The target is protein THEM6 from Neoptera, possibly just one domain of it.

Target sequence: MIFQDLFLFLGVCLTSDVDIFLKHMNNARYIRELDFARFDFYFRCGLYEEIMVKSKGGNAMQGASNIRYRRTIPIFNLYKIETQLVYWDDKAIYLEQRFITLTDGFVRAVALSKQNIIGVSAEEMMKTLAGISVKKPQVPQDLDHWLKSIEASSAKLRPKSD

Starting minibinder: QLHYFALPIAVSPDASAEELIAALEEFKDEILEFIDEQGGKNEAEIKRQIRENVELAKKYVEEEYRNQ

The two are predicted to dock like this:
Amino acid sequence: MIFQDLFLFLGVCLTSDVDIFLKHMNNARYIRELDFARFDFYFRCGLYEEIMVKSKGGNAMQGASNIRYRRTIPIFNLYKIETQLVYWDDKAIYLEQRFITLTDGFVRAVALSKQNIIGVSAEEMMKTLAGISVKKPQVPQDLDHWLKSIEASSAKLRPKSD
Amino acid sequence: QLHYFALPIAVSPDASAEELIAALEEFKDEILEFIDEQGGKNEAEIKRQIRENVELAKKYVEEEYRNQ
Repeated sequence: MIFQDLFLFLGVCLTSDVDIFLKHMNNARYIRELDFARFDFYFRCGLYEEIMVKSKGGNAMQGASNIRYRRTIPIFNLYKIETQLVYWDDKAIYLEQRFITLTDGFVRAVALSKQNIIGVSAEEMMKTLAGISVKKPQVPQDLDHWLKSIEASSAKLRPKSD
Repeated sequence: QLHYFALPIAVSPDASAEELIAALEEFKDEILEFIDEQGGKNEAEIKRQIRENVELAKKYVEEEYRNQ
């Protein structure tokens, strides 16, 4: 049920009251909107309760993210953010988030997020939320390539063993 | 510096076009009220643009969600 449910976050691109030169949403605002949409998703699907309330010392931490900008979101345009859980493993859940303008349905930006689950098994949590028979989806190809890129980067940064 | 965050309006994946339209109308009212509270010199033009974009969004929802 969880990865079949898209939760919508409605927003509007507005300028600040002191600067009307911008005709579109700036890149920093995308990140902030994604954070709010993820919190909304966590609350509505029961992830917040399972991780932060029912577990002892549980936490969810963003371990990595990326965003791809396809086209700008014009000022005054309404958009939705679709948040979808697309994969999980024993330690993390993986989200895809899409900015979609409601004037034309165009996907303006796409983000992937690796959410590290601390203090509870992500697989056991998924069984609790979606039923014991829930099947882990096949990893999407773009996510799989991104995870391999993350591991390659980590390997370069790993210090020499003592 | 004032930044506007649109509050989330969660919509079920099973929501009808009518439910989505109602959510858009509610969201519009919240945006217009926020703009009133800010009181900027461009208030009237901003409100006009918001109303126009909400109507475009409603039209899109009716066309895309009609058979759901």

All structures and binding outcomes here are predictions, with no experimental measurements behind them.

The first variant combined I46L and N53M in the binder's second helix, and was predicted to be a far poorer binder than the starting design. I46 had rested against target F76, and N53 had hydrogen-bonded to target N77. The variant could not be placed reliably on the target. Methionine cannot replace an amide's hydrogen bonding, which may have mattered, though the reshaped side chain at 46 could also have contributed.

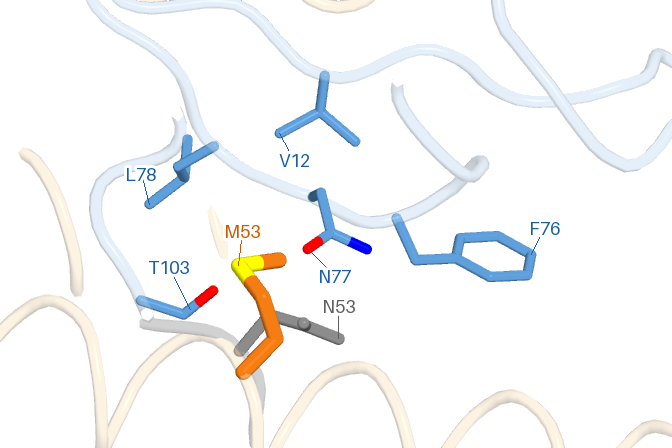
N53M near target F76, N77 and L78, with the old side chain gray, the new one orange and target residues blue. Throughout, dashed lines are the polar contacts of just the one model drawn; a bond that most other predictions lack is treated as absent in the text.

L7A with F27H was thought to leave the binder better able to bind the target. Binder L7, in a loop, had only grazed target L10, and alanine made no lasting contact. In the first helix, F27 had leaned on target L10, G11 and L78, whereas histidine hydrogen-bonded to the backbone of L10. Binder Y60 lost touch with target D104. A polar ring may suit an exposed backbone group, but neither substitution was tested alone. This became the working design.

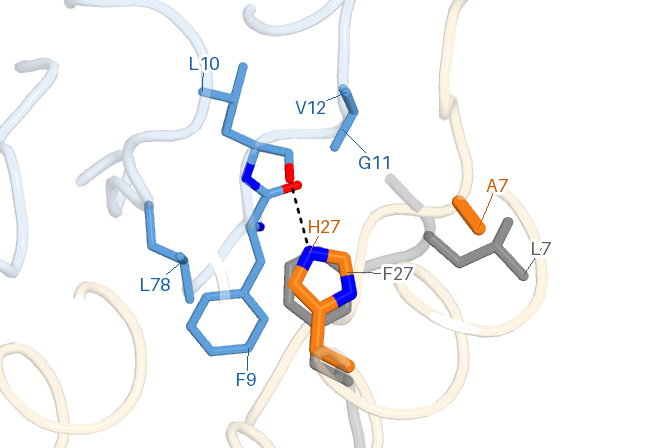
F27H and L7A, with target F9, L10, G11, V12 and L78.

What K41L and Y65K produced was much weaker predicted binding, with no dependable bound structure. The binder's loop residue K41 had made no regular contact, but Y65, on the second helix, had hydrogen-bonded to target K80. A lysine there would bring one positive charge toward another, a plausible contributor to the loss.

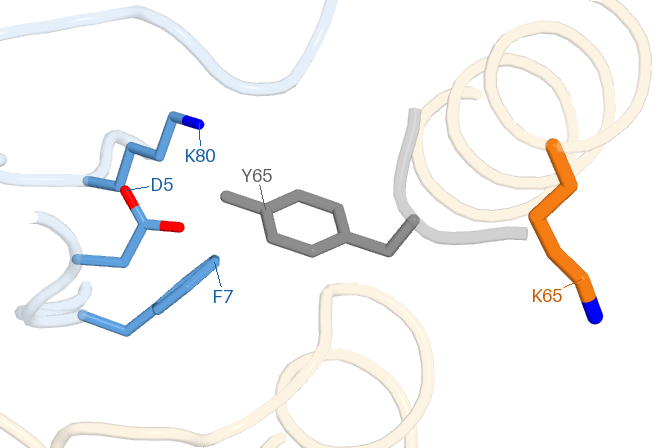
Y65K laid onto the earlier design's pose, near target D5, F7 and K80.

The variant with A10R and L24F probably bound far less strongly. A10, on the binder's strand, had sat against target D40 with a backbone hydrogen bond to R44, while L24, in the first helix, had lightly touched target L78 and L102. No convincing complex emerged. Both replacements add bulk, and arginine would face R44 as well as the acidic D40, so crowding or repulsion could have been involved.

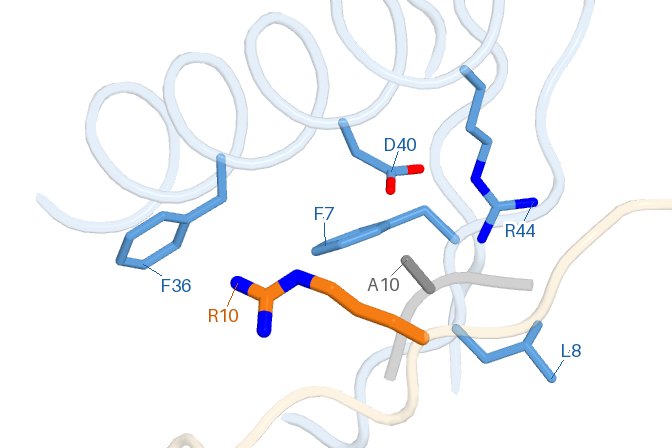
A10R beside target F7, L8, F36, D40 and R44.

Against the working design, I9R with Q49M was predicted to make a poorer binder. On the binder's strand, I9 had just brushed target L8 and F9; arginine lay against target L10 and formed a backbone-to-backbone hydrogen bond with it. Position 49, in the second helix, touched target F76 as either glutamine or methionine. These contacts did not explain the decline.

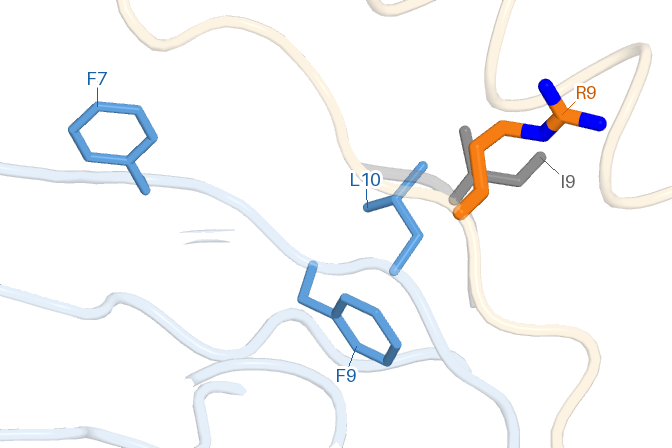
I9R with target F7, F9 and L10.

L24M alone was thought to leave the binder less able to bind. Methionine turned leucine's light touch on target L78 and L102 into fuller contact. Elsewhere, binder Y60 gained contact with target T103 and D104, while binder N53 lost T103. The longer side chain may have nudged the second helix, offsetting any benefit from filling this hydrophobic patch.

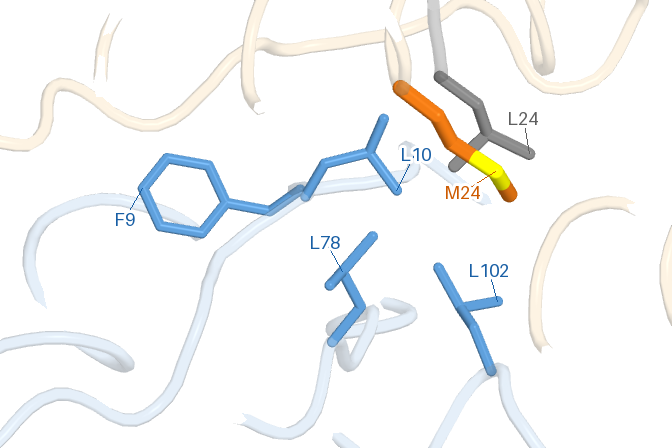
L24M among target F9, L10, L78 and L102.

G40F together with L56K produced essentially unaltered binding in the prediction. The binder's loop glycine had no stable partner, and phenylalanine reached target L14. In the second helix, lysine lay against target T103 as leucine had, presumably using its hydrocarbon stem. The two effects may have been small or may have cancelled, and the pair was not kept.

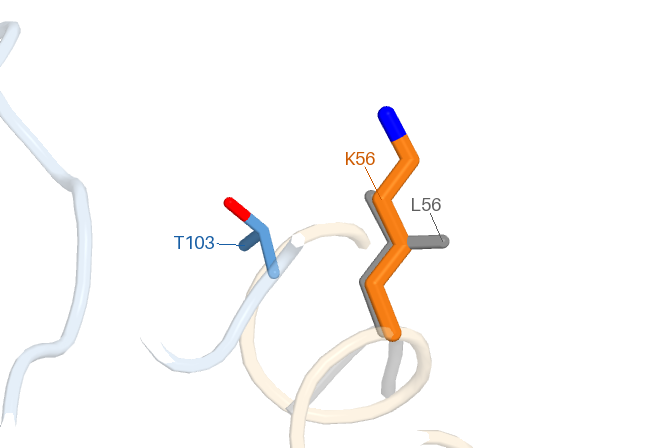
L56K next to target T103.

The S12E and Q38Y variant probably bound about as strongly as the working design. S12, in a binder loop, had skimmed target R44, and glutamate formed a salt bridge with it. Position 38, in the first helix, made no persistent contact before or after. Exposed salt bridges often gain little over leaving both charges in water, which might be why the pair brought no advantage. It too was set aside.

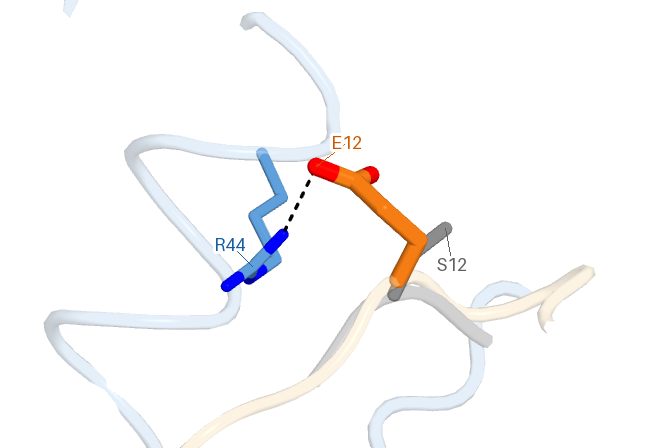
S12E and target R44.

L56H and Y60R, both in the second helix, were predicted to leave a poorer binder, one whose position on the target was uncertain. L56 had contacted target T103, and Y60 had spread across target K80, L102 and G105. Arginine would remove that aromatic surface and put a positive charge near K80, although the histidine's share of the loss could not be separated.

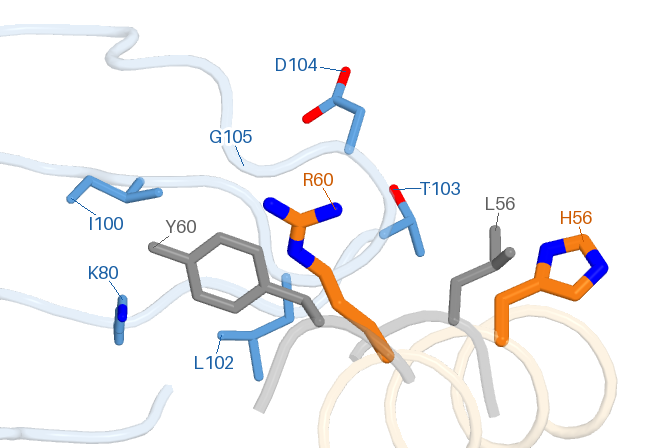
Y60R and L56H near target K80, L102, T103 and G105.

Pairing H27M with G40F was thought to leave the binder better able to bind. Methionine gave up histidine's hydrogen bond to the target L10 backbone and settled along L10, G11 and V12. Phenylalanine at 40, where glycine had no steady partner, this time met target S16 and V18. Binder H3 also gained a backbone-to-backbone hydrogen bond with target S16, binder V11 a backbone hydrogen bond to target R44, and binder F34 a contact with target L14. Broader coverage of this stretch of the target may explain the gain, though neither substitution could claim it alone. Both entered the working design.

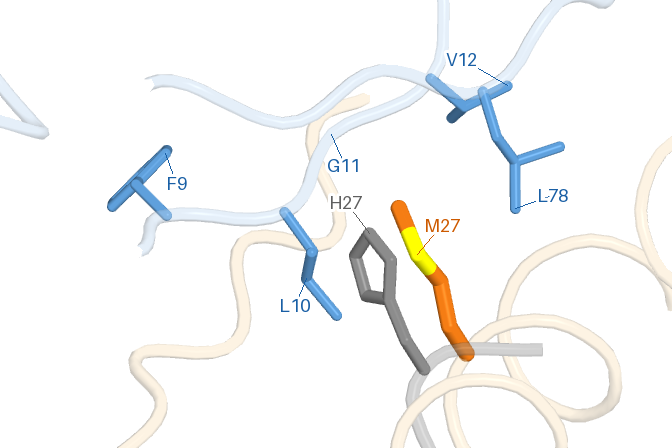
H27M along target F9, L10, G11 and V12, with L78.

What I9R and I46F produced was little change in expected binding. I9 now had a backbone-to-backbone hydrogen bond with target L10, and in this variant arginine lay against L10 without that bond. Phenylalanine at 46 kept isoleucine's contact with target F76 and also reached target I20. The extra hydrophobic contact came with no net gain, and the working design stayed as it was.

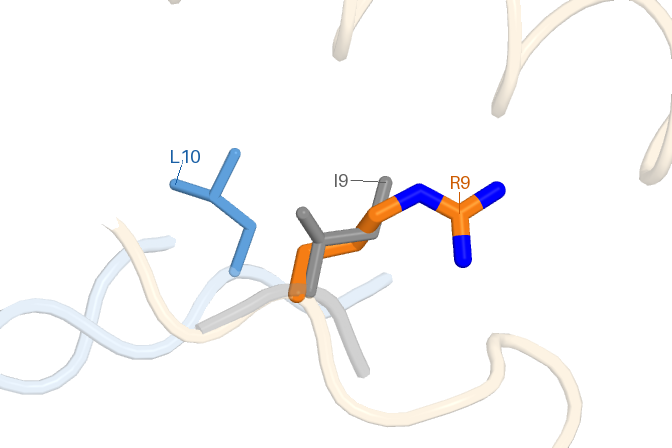
I9R beside target L10.

The variant carrying I9M and A57I probably bound much less strongly, and its binding mode was unresolved. I9 had been paired through its backbone with target L10, and A57, in the second helix, had nestled against target L102. Isoleucine is bulkier than alanine and less favorable in a helix, so it may have disturbed a close fit, but methionine could have played a part.

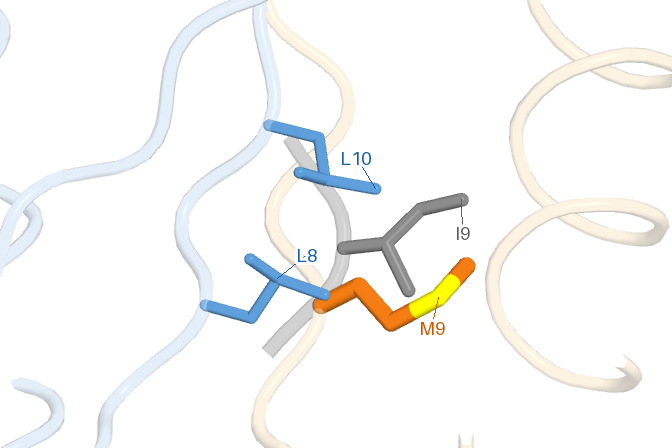
I9M near target L8 and L10.

Against the working design, I31V was predicted to give a poorer binder. In the first helix, I31 had pressed against target V12, while valine only grazed V12 and L14. Binder H3 lost a backbone hydrogen bond to target S16, and the bond to target R44 moved from binder V11 to A10. Removing a single carbon apparently loosened the fit beyond the immediate site.

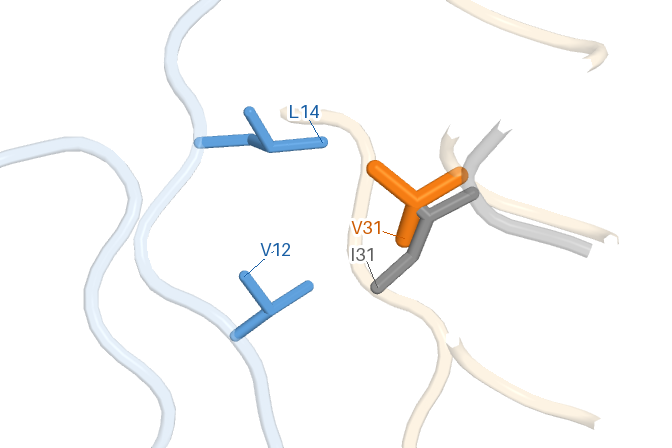
I31V facing target V12 and L14.

Q49M on its own was thought to leave the binder far less able to bind. Methionine still touched target F76, as glutamine had. However, binder V11 shifted from target L10 to L8, and binder N53 lost target T103. These changes hinted at a reseated binder but hardly explained so large a drop. The result suggested that Q49M had also burdened its earlier pairing with I9R.

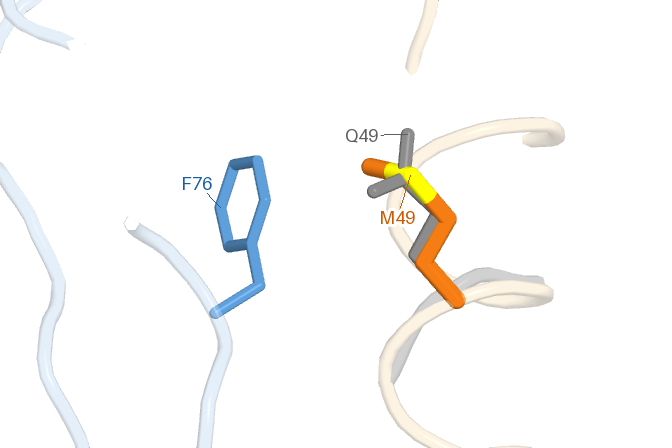
Q49M against target F76.

L24R and I35L, both in the first helix, produced much weaker predicted binding and no trustworthy placement. L24 had been in light contact with target L10, L78 and L102, and I35 with target L14. A charge among three leucines is likely to be costly. Since the uncharged replacements at 24 had also appeared in poorer variants, size or shape may have mattered too, and I35L remained a possible contributor.

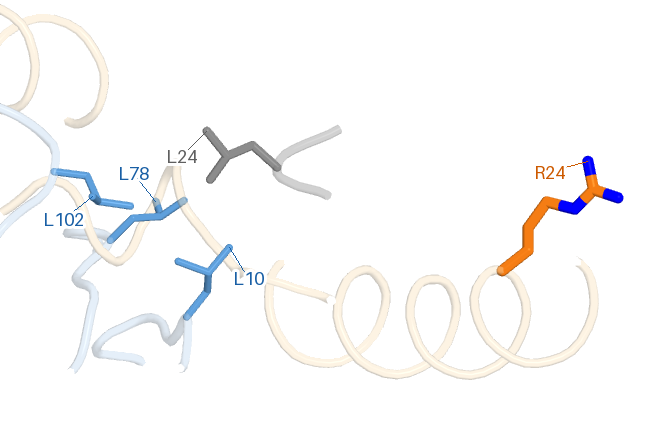
L24R laid onto the earlier design's pose, near target L10, L78 and L102.

The P8V variant probably bound far less strongly. Valine preserved proline's contact with target F9, in the loop just before the binder's strand. Yet binder H3 lost a backbone hydrogen bond to target S16, binder F34 lost contact with S16, and the bond to target R44 passed from binder V11 to A10. Proline's rigid ring may have been holding this segment in a useful shape.

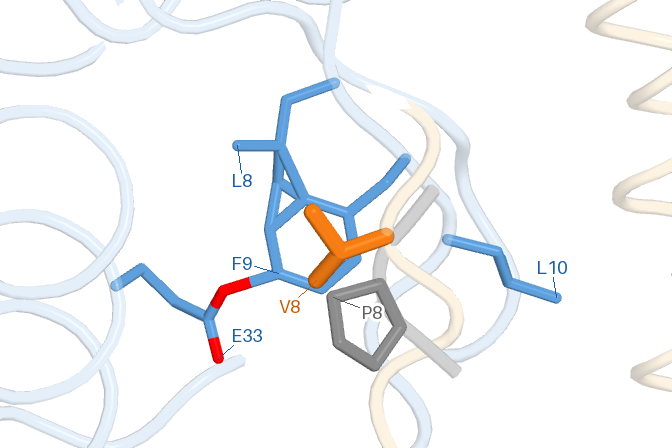
P8V with target L8, F9, L10 and E33.

P8Y with I9L was predicted to leave a poorer binder. Tyrosine kept proline's contact with target F9, extended to E33 and F36, and hydrogen-bonded to E33. Leucine rested on target L10 but lacked the backbone pairing that I9 had made. The new contacts may not have compensated for losing both that pairing and proline's constraint.

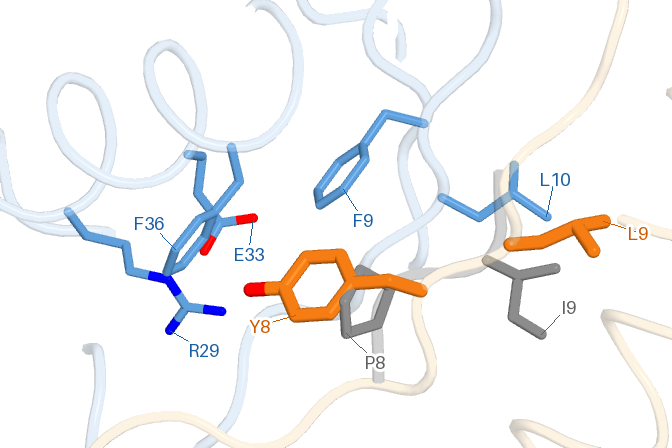
P8Y and I9L, with target F9, L10, E33 and F36.

I9R by itself was thought to leave the binder better able to bind. Arginine retained the backbone-to-backbone hydrogen bond with target L10 and added close contact with that residue, while binder F34 gained target T15. No salt bridge appeared, so arginine's long stem may have mattered more than its charge. Its earlier partners, Q49M and I46F, may have masked the benefit, although the first pairing was made on a different working design. I9R was kept.

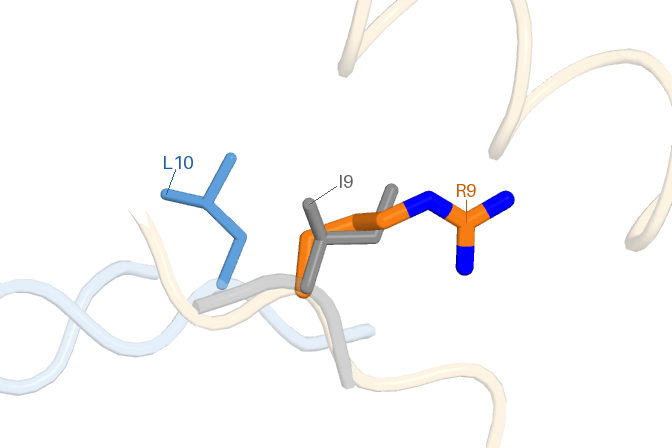
I9R alongside target L10.

That variant was the best overall. It differed from the start by L7A, I9R, F27M and G40F, and was predicted to bind far better, with a confidently modelled interface.

Final sequence: QLHYFAAPRAVSPDASAEELIAALEEMKDEILEFIDEQGFKNEAEIKRQIRENVELAKKYVEEEYRNQ

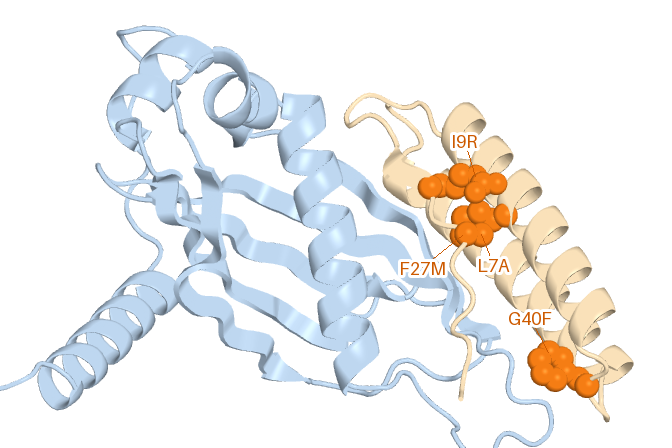
The final complex, with the target pale blue, the binder pale orange and side chains that differ from the start as orange spheres.

The predictions favored a binder that followed the target from L8 to V18. Backbone hydrogen bonds joined binder V11, R9, F5 and H3 to target L8, L10, L14 and S16, respectively. Proline was preferred at binder position 8 and arginine at 9. Hydrophobic side chains covered the same stretch: binder M27 on target L10 and G11, I31 on V12, F34 on L14 through S16, and F40 on S16 and V18.

The binder's second helix covered another patch. I46, Q49 and I50 surrounded target F76, and the polar N53 bonded to its backbone. Binder V54 met target L78, L56 met T103, and the small A57 met L102. The tyrosines at 60 and 65 both hydrogen-bonded to target K80.

The predictions argued against replacing proline 8, shortening I31, or putting methionine at 24 or 49. With less certainty, because the substitutions came in pairs, they also disfavored bulk at 10 and 57, a ring or charge at 24, methionine at 53, and positive residues facing target K80. Added contacts were most promising when the existing backbone pairing survived.